# Mutating a minibinder against BsSco

The target is the bacterial protein BsSco.

Target sequence: MKMKFGFSLLLILLISAGCGSKDVEELSAINQHGEQVSVPKEYAGDYWVADFIFTNCETVCPPMTGNMSRLQAQLQEEGLDIQLVSVSVDPENDTQDKLLAFAENYQPDFEHWDFLTGYSYQDVKEWSIKSFQSPVKKMEDSNQVAHGTSFFLVGPDGNIQETYSGTKADSVTKIVEDLKKLKE

Starting minibinder: QPLYLSDEEILELIAEVREIFNKSGDDDDFRAFLSNLLAYFDDNYSYDDMRDVVEEYLEDDDDDDQ

A model of the two together, with the target as the first chain:
């Protein structure tokens, strides 16, 4: 079925939100503690929230990770044990120790927040594009990596349910509200 | 050091992504990517000509009547 035209037309008519949702592809990773993680299988059976980061980011990662930290705190206040997953787009430089040091600035509960590396740059670039349609591009004259700035809500079956701005603070409230509805 | 993609780097990325999605599918995934690229421009303060190019591709009334 081609969905070329019917996007706005079928948005309401379709239950294709489920049929048109994209599956997160497999990514073999290592978390900030050196433990192997197979995405999305590690997180199957519940909702989880993903974003893209790297430790040398000079632009959007601090506000994005601040918002993830606020999201975790609000989810805990609501009694929701929702997994957060921050995926490095600069894995050759982002060692486990660097991810730990980066994360500690944001008061993480590591039981429910993984910071991932252990794959190649090309693997995560392709994975981000195929799974999330989210940009990743290493800059030729810089140590910066351009990456998408969205948060992605992923369902228990590995389907992307919703996308939110990662840089807007009101996204945190919206994600919590959506998760409360989905899990009730 | 640059903090943002140049126009050439943006065009390279778009071409790479188009090639990926030509293999697996169709316009839906590529259009979703272009929407996420516009969000990247908004969050990284890029106001170059590439925003205009991407926005024209996503307009409803042009892309199928050709």
């Amino acid at each position: 079925m081609k969905m070329k035209f019917g996007f706005s037309l079928l948005l309401i008519l379709l239950i294709s939100a489920g049929c048109g949702s994209k599956d997160v592809e497999e990514l073999s990773a290592i978390n900030q503690h050196g433990e192997q993680v197979s995405v999305p299988k590690e997180y199957a059976g519940d909702y989880w929230v993903a974003d893209f980061i790297f430790t040398n980011c000079e632009t959007v990662c601090p506000p994005m990770t601040g918002n993830m930290s606020r999201l975790q705190a609000q989810l805990q206040e609501e009694g929701l044990d929702i997994q957060l997953v921050s995926v490095s787009v600069d894995p050759e430089n982002d060692t486990q120790d660097k991810l730990l040091a980066f994360a500690e600035n944001y008061q993480p509960d590591f039981e429910h927040w993984d910071f991932l590396t252990g794959y190649s740059y090309q693997d995560v670039k392709e994975w981000s594009i195929k799974s999330f349609q989210s940009p990743v591009k290493k800059m030729e004259d810089s140590n910066q990596v351009a990456h998408g700035t969205s948060f992605f809500l992923v369902g228990p079956d590995g389907n992307i349910q919703e996308t939110y701005s990662g840089t807007k603070a009101d996204s945190v409230t919206k994600i919590v509200e959506d998760l409360k509805k989905l899990k009730e | 050091q640059p903090l943002y993609l140049s126009d050439e780097e943006i065009l390279e990325l778009i071409a790479e992504v188009r090639e990926i999605f030509n293999k697996s599918g169709d316009d839906d995934d590529f259009r979703a990517f272009l929407s996420n690229l516009l969000a990247y421009f908004d969050d990284n303060y890029s106001y170059d000509d590439m925003r205009d190019v991407v926005e024209e591709y996503l307009e409803d009334d042009d892309d199928d009547d050709q």

All structures and effects on binding below are computed predictions, not measurements.

## Round 1: Q1N, L13K, R31L

Binder Gln1 touches target Ser142 and hydrogen-bonds to the backbone of Asn143. Leu13, in the binder's first helix, lies against target Lys137, while Arg31, in its second, has no regular partner.

The variant is predicted to bind far worse than its parent, the best design so far, which is kept. No reliable binding position emerges. Lys13 may be repelled by target Lys137, though the three mutations cannot be separated.

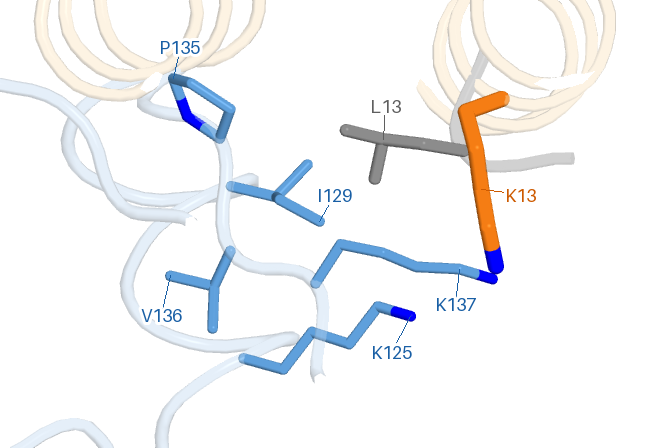
L13K is overlaid on the parent's pose near target Ile129, Pro135 and Lys137, with the old side chain gray, the new one orange and target residues blue. Throughout, dashed lines are the polar contacts of just the one model drawn; the text follows the consensus of the predictions, so the two can differ.

## Round 2: F21Y, A32G, N36L

Binder Phe21 contacts target Ile129, Lys130 and Gln133. Binder Ala32 and Asn36 also meet Gln133, and Asn36 hydrogen-bonds to the target backbone at Phe132 and Gln133.

Judged against the parent, the predicted hold is far looser, and the mutations are dropped. The variant cannot be placed with confidence. Leucine cannot make asparagine's side-chain hydrogen bonds, and glycine tends to destabilize helices, so either could contribute.

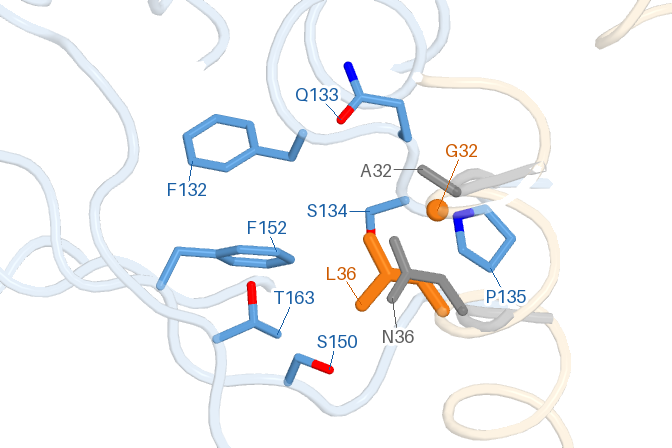
N36L and A32G are overlaid on the parent's pose near target Phe132, Gln133 and Pro135.

## Round 3: Q1P, E9R, F33Y, N44D

Binder Gln1 meets target Ser142 and Asn143, and Glu9 hydrogen-bonds to the backbone of target Glu140. Binder Phe33 covers target Gln133, Ser134 and Pro135, while Asn44 grazes Thr59, Val60 and Thr149.

Predicted recognition is much poorer, so the parent stays. The modelled arrangement is too uncertain to assign contacts. One possibility is that Tyr33's added hydroxyl fits badly where phenylalanine lies against the target.

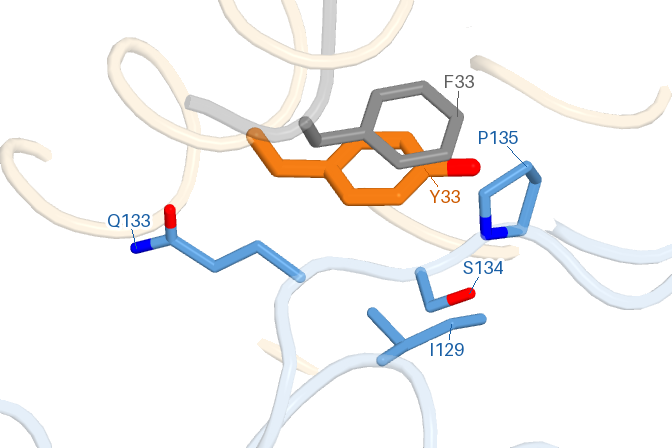
F33Y is shown with target Ile129, Gln133, Ser134 and Pro135.

## Round 4: L5Q, L13F, A39R

Leu5, in the binder's opening loop, nestles against target Lys137, Met139 and Ala146. Binder Leu13 also touches Lys137, and Ala39 brushes target Thr149.

These mutations greatly weaken predicted binding and are discarded. Binder Gln5 retains only Met139, and Arg39 finds no lasting partner. Phe13 reaches more of the target, adding Ile129, Pro135 and Val136, but the binder shifts and loses its hydrogen bonds to target Ser142 and Asn143. Extra contacts at one position evidently need not improve the whole fit.

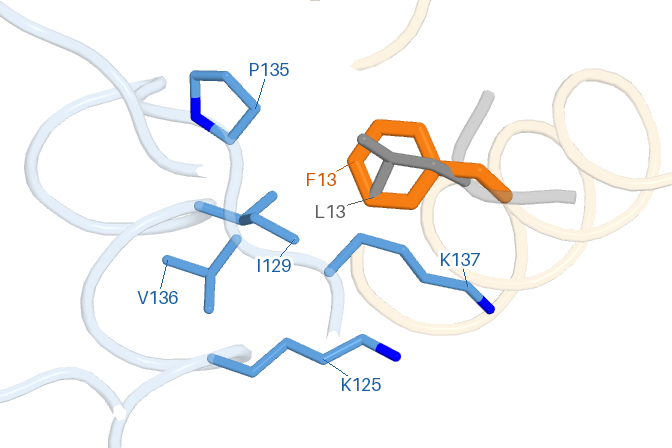
L13F is shown with target Ile129, Pro135, Val136 and Lys137.

## Round 5: L5A, E12D, Y40K

Binder Leu5 and Glu12 both meet target Lys137, the latter through a salt bridge. Tyr40, in the second helix, rests against target Ala146 and His147.

With these mutations in place, predicted binding is much weaker, and the parent stands. No dependable pose is found. A smaller side chain at 5, a shorter acid at 12 and the loss of the ring at 40 could each remove support.

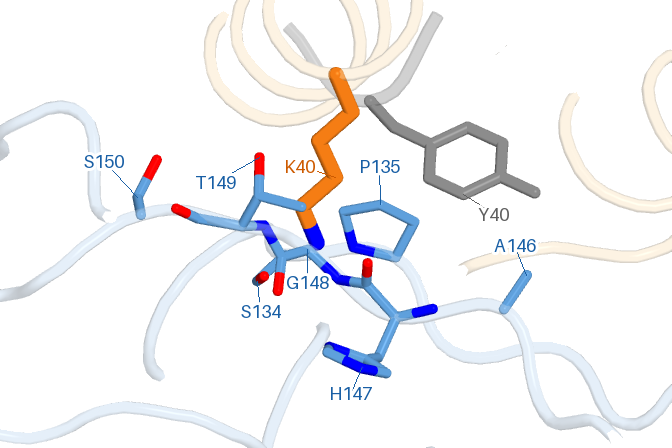
Y40K is overlaid on the parent's pose near target Pro135, Ala146 and His147.

## Round 6: L5N, E16D, D60Y

Binder Leu5 contacts target Lys137, Met139 and Ala146, and Glu16 forms salt bridges with target Lys125 and Lys137. Binder Asp60 has no consistent contact.

The variant is expected to bind far worse and is set aside. Asn5 disengages, the shorter Asp16 reaches only Lys125, and Tyr60 remains unpaired. The binder's first residues again lose their hydrogen bonds. Together with the glutamine and alanine variants, this suggests that position 5 needs a sizable nonpolar side chain to anchor the loop.

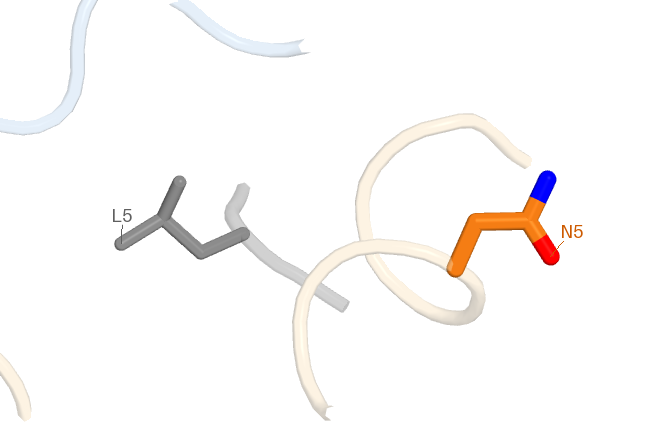
L5N is shown with the parent laid onto the new pose and no target residue near enough to draw.

## Round 7: P2Q, L13W, V17A, I20P

Binder Pro2 touches target Asp141 and makes a backbone hydrogen bond to Ser142. Along the first helix, Leu13 meets target Lys137, Val17 meets Ile129, and Ile20 meets Ile129 and Lys130.

The predicted hold is far looser than the parent's, and nothing is carried forward. The binder has no well-defined placement. Proline at 20 may disrupt the helix, and tryptophan may be too bulky for position 13.

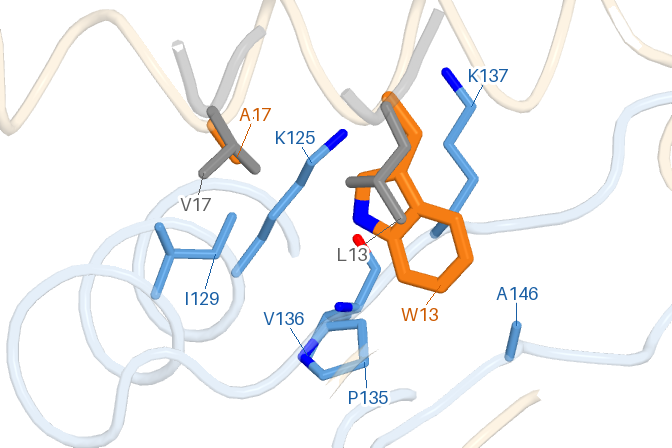
L13W and V17A are overlaid on the parent's pose near target Ile129, Pro135 and Lys137.

## Round 8: P2A, D28N, L37A, Y40N

Binder Pro2 sits by target Asp141 and Ser142, while Asp28 has no regular partner. Binder Leu37 covers target Pro135, and Tyr40 covers Ala146 and His147.

Predicted recognition is much poorer, so the parent remains. The binder shifts, Ala2, Asn28 and Ala37 make no lasting contacts, and Asn40 only skims target Thr149 and Ser150. Shrinking two neighboring side chains on the second helix plausibly removes much of its nonpolar footing.

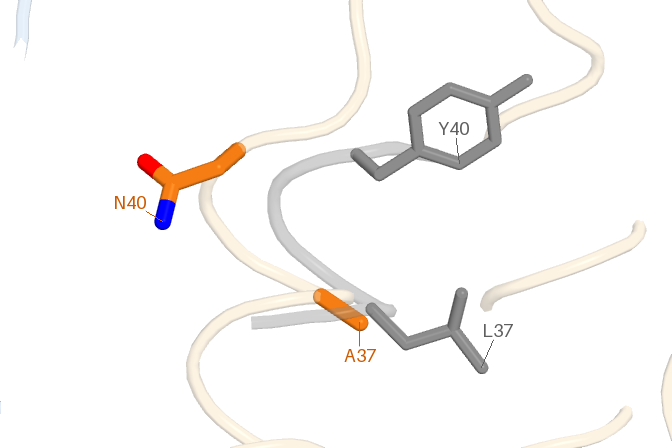
Y40N and L37A are shown with the parent laid onto the new pose and no target residue near enough to draw.

## Round 9: P2R, S24D, D29G, A32T

Binder Pro2 contacts target Asp141 and Ser142, and Ser24 has no stable contact. Binder Asp29 forms a salt bridge with target Lys22 and, like Ala32, touches Gln133.

The mutations improve predicted binding, and this variant becomes the parent. Arg2 keeps the backbone hydrogen bond to target Ser142, adds contact with Met139 and forms a salt bridge with Asp141. Thr32 still meets Gln133, Asp24 is unpaired, and Gly29 gives up the Lys22 bridge. A positive charge beside an acidic target loop is a plausible source of the gain, but is not tested alone.

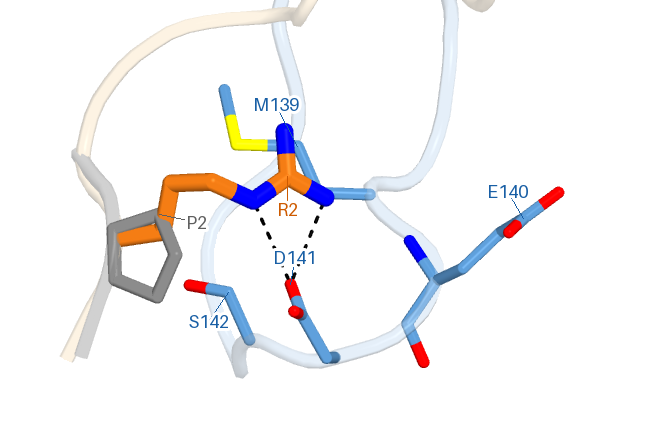
P2R is shown with target Met139, Glu140, Asp141 and Ser142.

## Round 10: V17A, D42A, N44I

Binder Val17 lies against target Ile129, Asp42 has no regular partner, and Asn44 grazes target Thr59, Val60 and Thr149.

With these mutations in place, predicted binding is stronger, making this the new parent. Ile44 settles against target Thr59, whose methyl group may suit a nonpolar neighbor. Ala42 stays unengaged. Ala17 scarcely reaches Ile129, but binder Ile20 gains target Glu126 and Phe21 regains Lys130, perhaps because the helix can settle differently. V17A is thus unlikely to explain round 7 by itself.

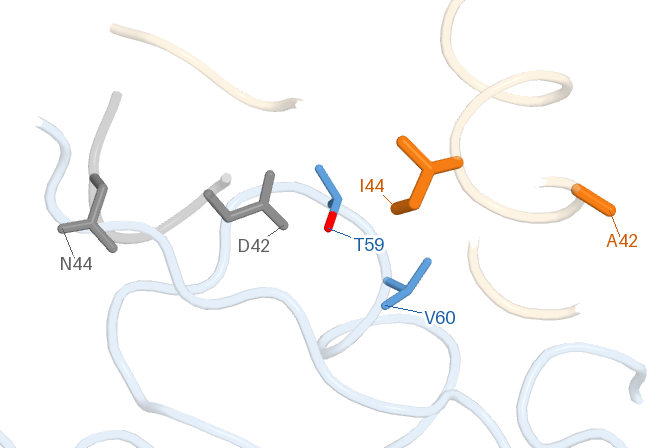
N44I and D42A are shown near target Thr59 and Val60, with the parent laid onto the new pose.

## Round 11: E9Y, T32K, Q66S

Binder Glu9 touches target Lys137 and hydrogen-bonds to the backbone of Glu140, close to that residue's like charge. Binder Thr32 meets target Gln133, and Gln66 has no consistent contact.

The variant is predicted to bind worse than the parent and is not kept. Tyr9 preserves both contacts without the charge conflict, Lys32 still meets Gln133, and Ser66 is unpaired. However, the binder's opening loop loses hydrogen bonds to target Ser142 and Asn143, and Leu5 leaves Lys137. Tyrosine's bulk may disturb that loop.

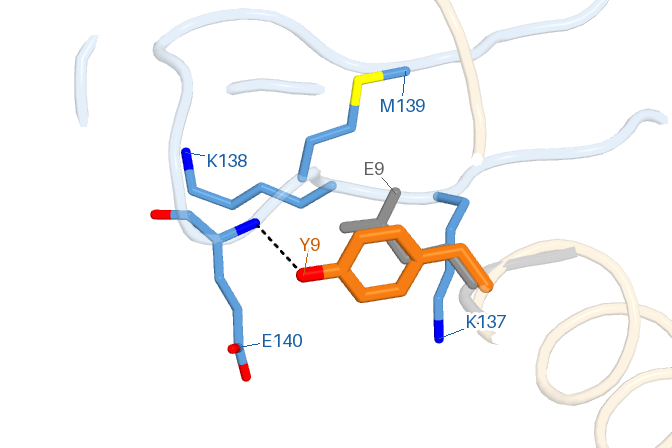
E9Y is shown with target Lys137, Lys138, Met139 and Glu140.

## Round 12: L3K, D28E, R31K, Y40D

Binder Leu3 contacts target Glu58, Thr59 and Gln144. In this parent, Asp28 touches target Gly18, Arg31 touches Ile15, and Tyr40 still covers Ala146 and His147.

The predicted hold is looser, so the parent stays. Lys3 keeps only Thr59, Glu28 disengages, Lys31 moves to target Leu14, and Asp40 brushes Thr149 and Ser150. As the binder shifts, its Phe41 reaches the patch Tyr40 vacated, while Asp43 loses target Thr149. That patch seems to favor an aromatic ring.

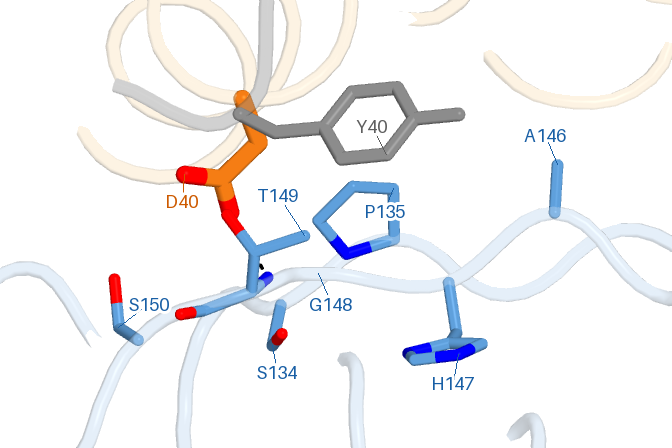
Y40D is shown with target Ala146, His147, Thr149 and Ser150.

## Round 13: Y4W, T32Q, M50Q

Binder Tyr4 only grazes target Met139, Thr32 meets target Gln133, and Met50 has no regular partner.

Predicted recognition is about equal to that of the parent, which is retained. Trp4 and Gln32 repeat their predecessors' contacts, and Gln50 adds none. These positions appear to tolerate some variation.

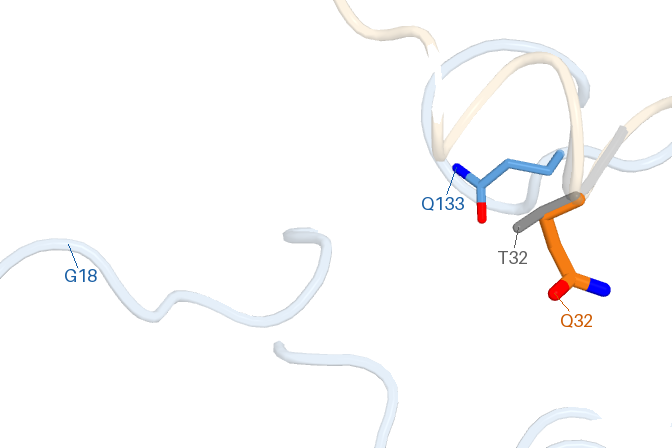
T32Q is shown with target Gly18 and Gln133.

## Round 14: I10Y, R31Y, L37A, Y40K

Binder Ile10 has no stable target contact. Binder Arg31 touches target Ile15, Leu37 touches Pro135, and Tyr40 touches Ala146 and His147.

The mutations greatly weaken predicted binding and are dropped. Tyr10, Tyr31 and Ala37 find no lasting partners. Lys40 hydrogen-bonds to target Ser150, and binder Phe41 moves onto Pro135 and Ala146, but the shifted binder loses hydrogen bonds to Ser142 and Thr149. As in round 8, losing both Leu37 and Tyr40 probably undermines the second helix's seating.

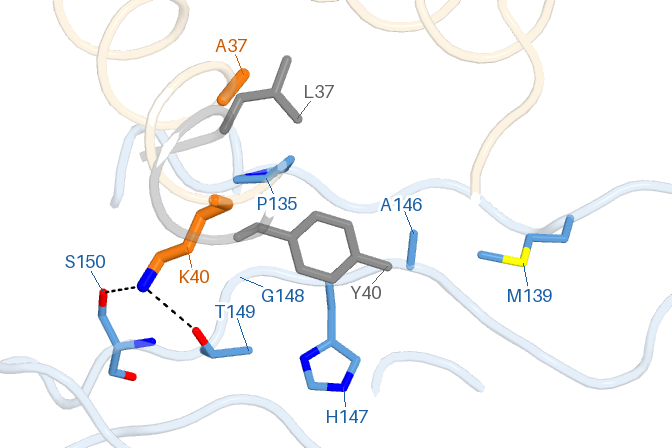
Y40K and L37A are shown with target Pro135, Ala146, His147 and Ser150.

## Round 15: Y4H, L34K, D49E

Binder Tyr4 brushes target Met139, while Leu34 and Asp49 make no consistent contact.

With these mutations in place, predicted binding is about the same, and the parent is kept. His4 also only brushes Met139, and Lys34 and Glu49 remain unpaired. The changes probably lie too far toward the margins of the interface to matter much.

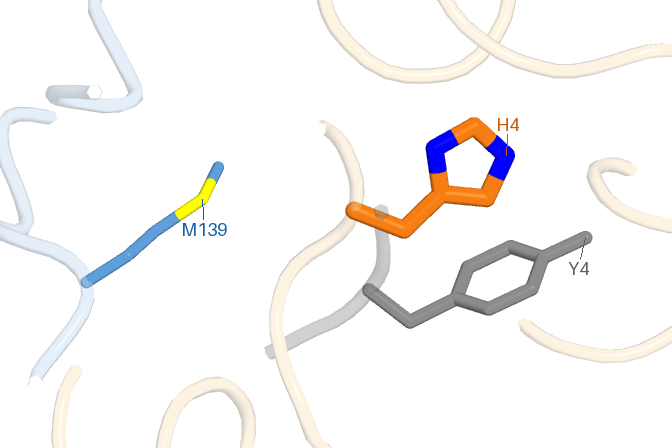
Y4H is shown near target Met139, with the parent laid onto the new pose.

## The resulting design

The best design comes from round 10 and carries P2R, V17A, S24D, D29G, A32T, D42A and N44I. It is predicted to bind better than the starting minibinder, with a confidently modelled interface.

Final sequence: QRLYLSDEEILELIAEAREIFNKDGDDDGFRTFLSNLLAYFADIYSYDDMRDVVEEYLEDDDDDDQ

In the final model, binder Arg2 hydrogen-bonds to the backbone of target Glu140 rather than pairing with Asp141. Binder Asp24 and Asp26 form salt bridges with target Lys130 and Lys22, respectively.

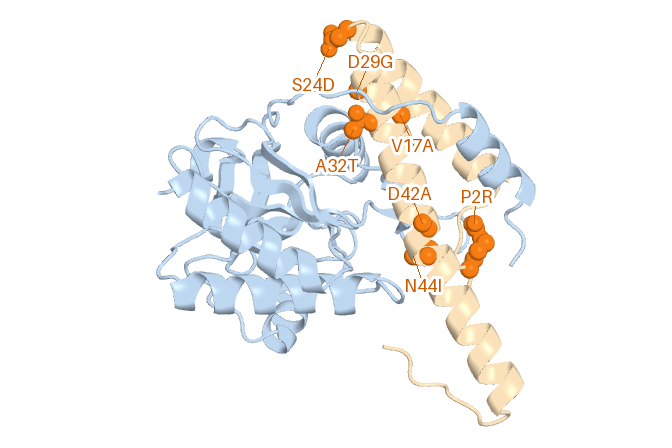
The final complex shows the target in pale blue, the binder in pale orange and side chains that differ from the start as orange spheres.

## What BsSco wants from a binder

Because mutations always come in groups, preferences at single positions are inferences. The predictions favor a nonpolar core: binder Leu5 and Leu13 around target Lys137, Ile20 and Phe21 against Ile129, Phe33 and Leu37 over Pro135, and Tyr40 against Ala146 and His147. Binder Leu3 and Ile44 extend this surface to target Thr59.

Around that core, they favor glutamates at binder positions 12 and 16 to reach target Lys137 and Lys125. Hydrogen bonds from Gln1 and Arg2 hold the target's 140–143 loop, while Asn36 engages target Gln133 and Asp43 engages Thr149 and Thr167. Position 4 accepts several aromatic side chains, and position 32 takes threonine or glutamine.

The predictions argue against small or polar replacements for Leu5, positive or bulky ones for Leu13, alanine at 37, loss of the ring at 40, and proline within the first helix. They also disfavor new local contacts that come at the cost of displacing the binder's opening loop.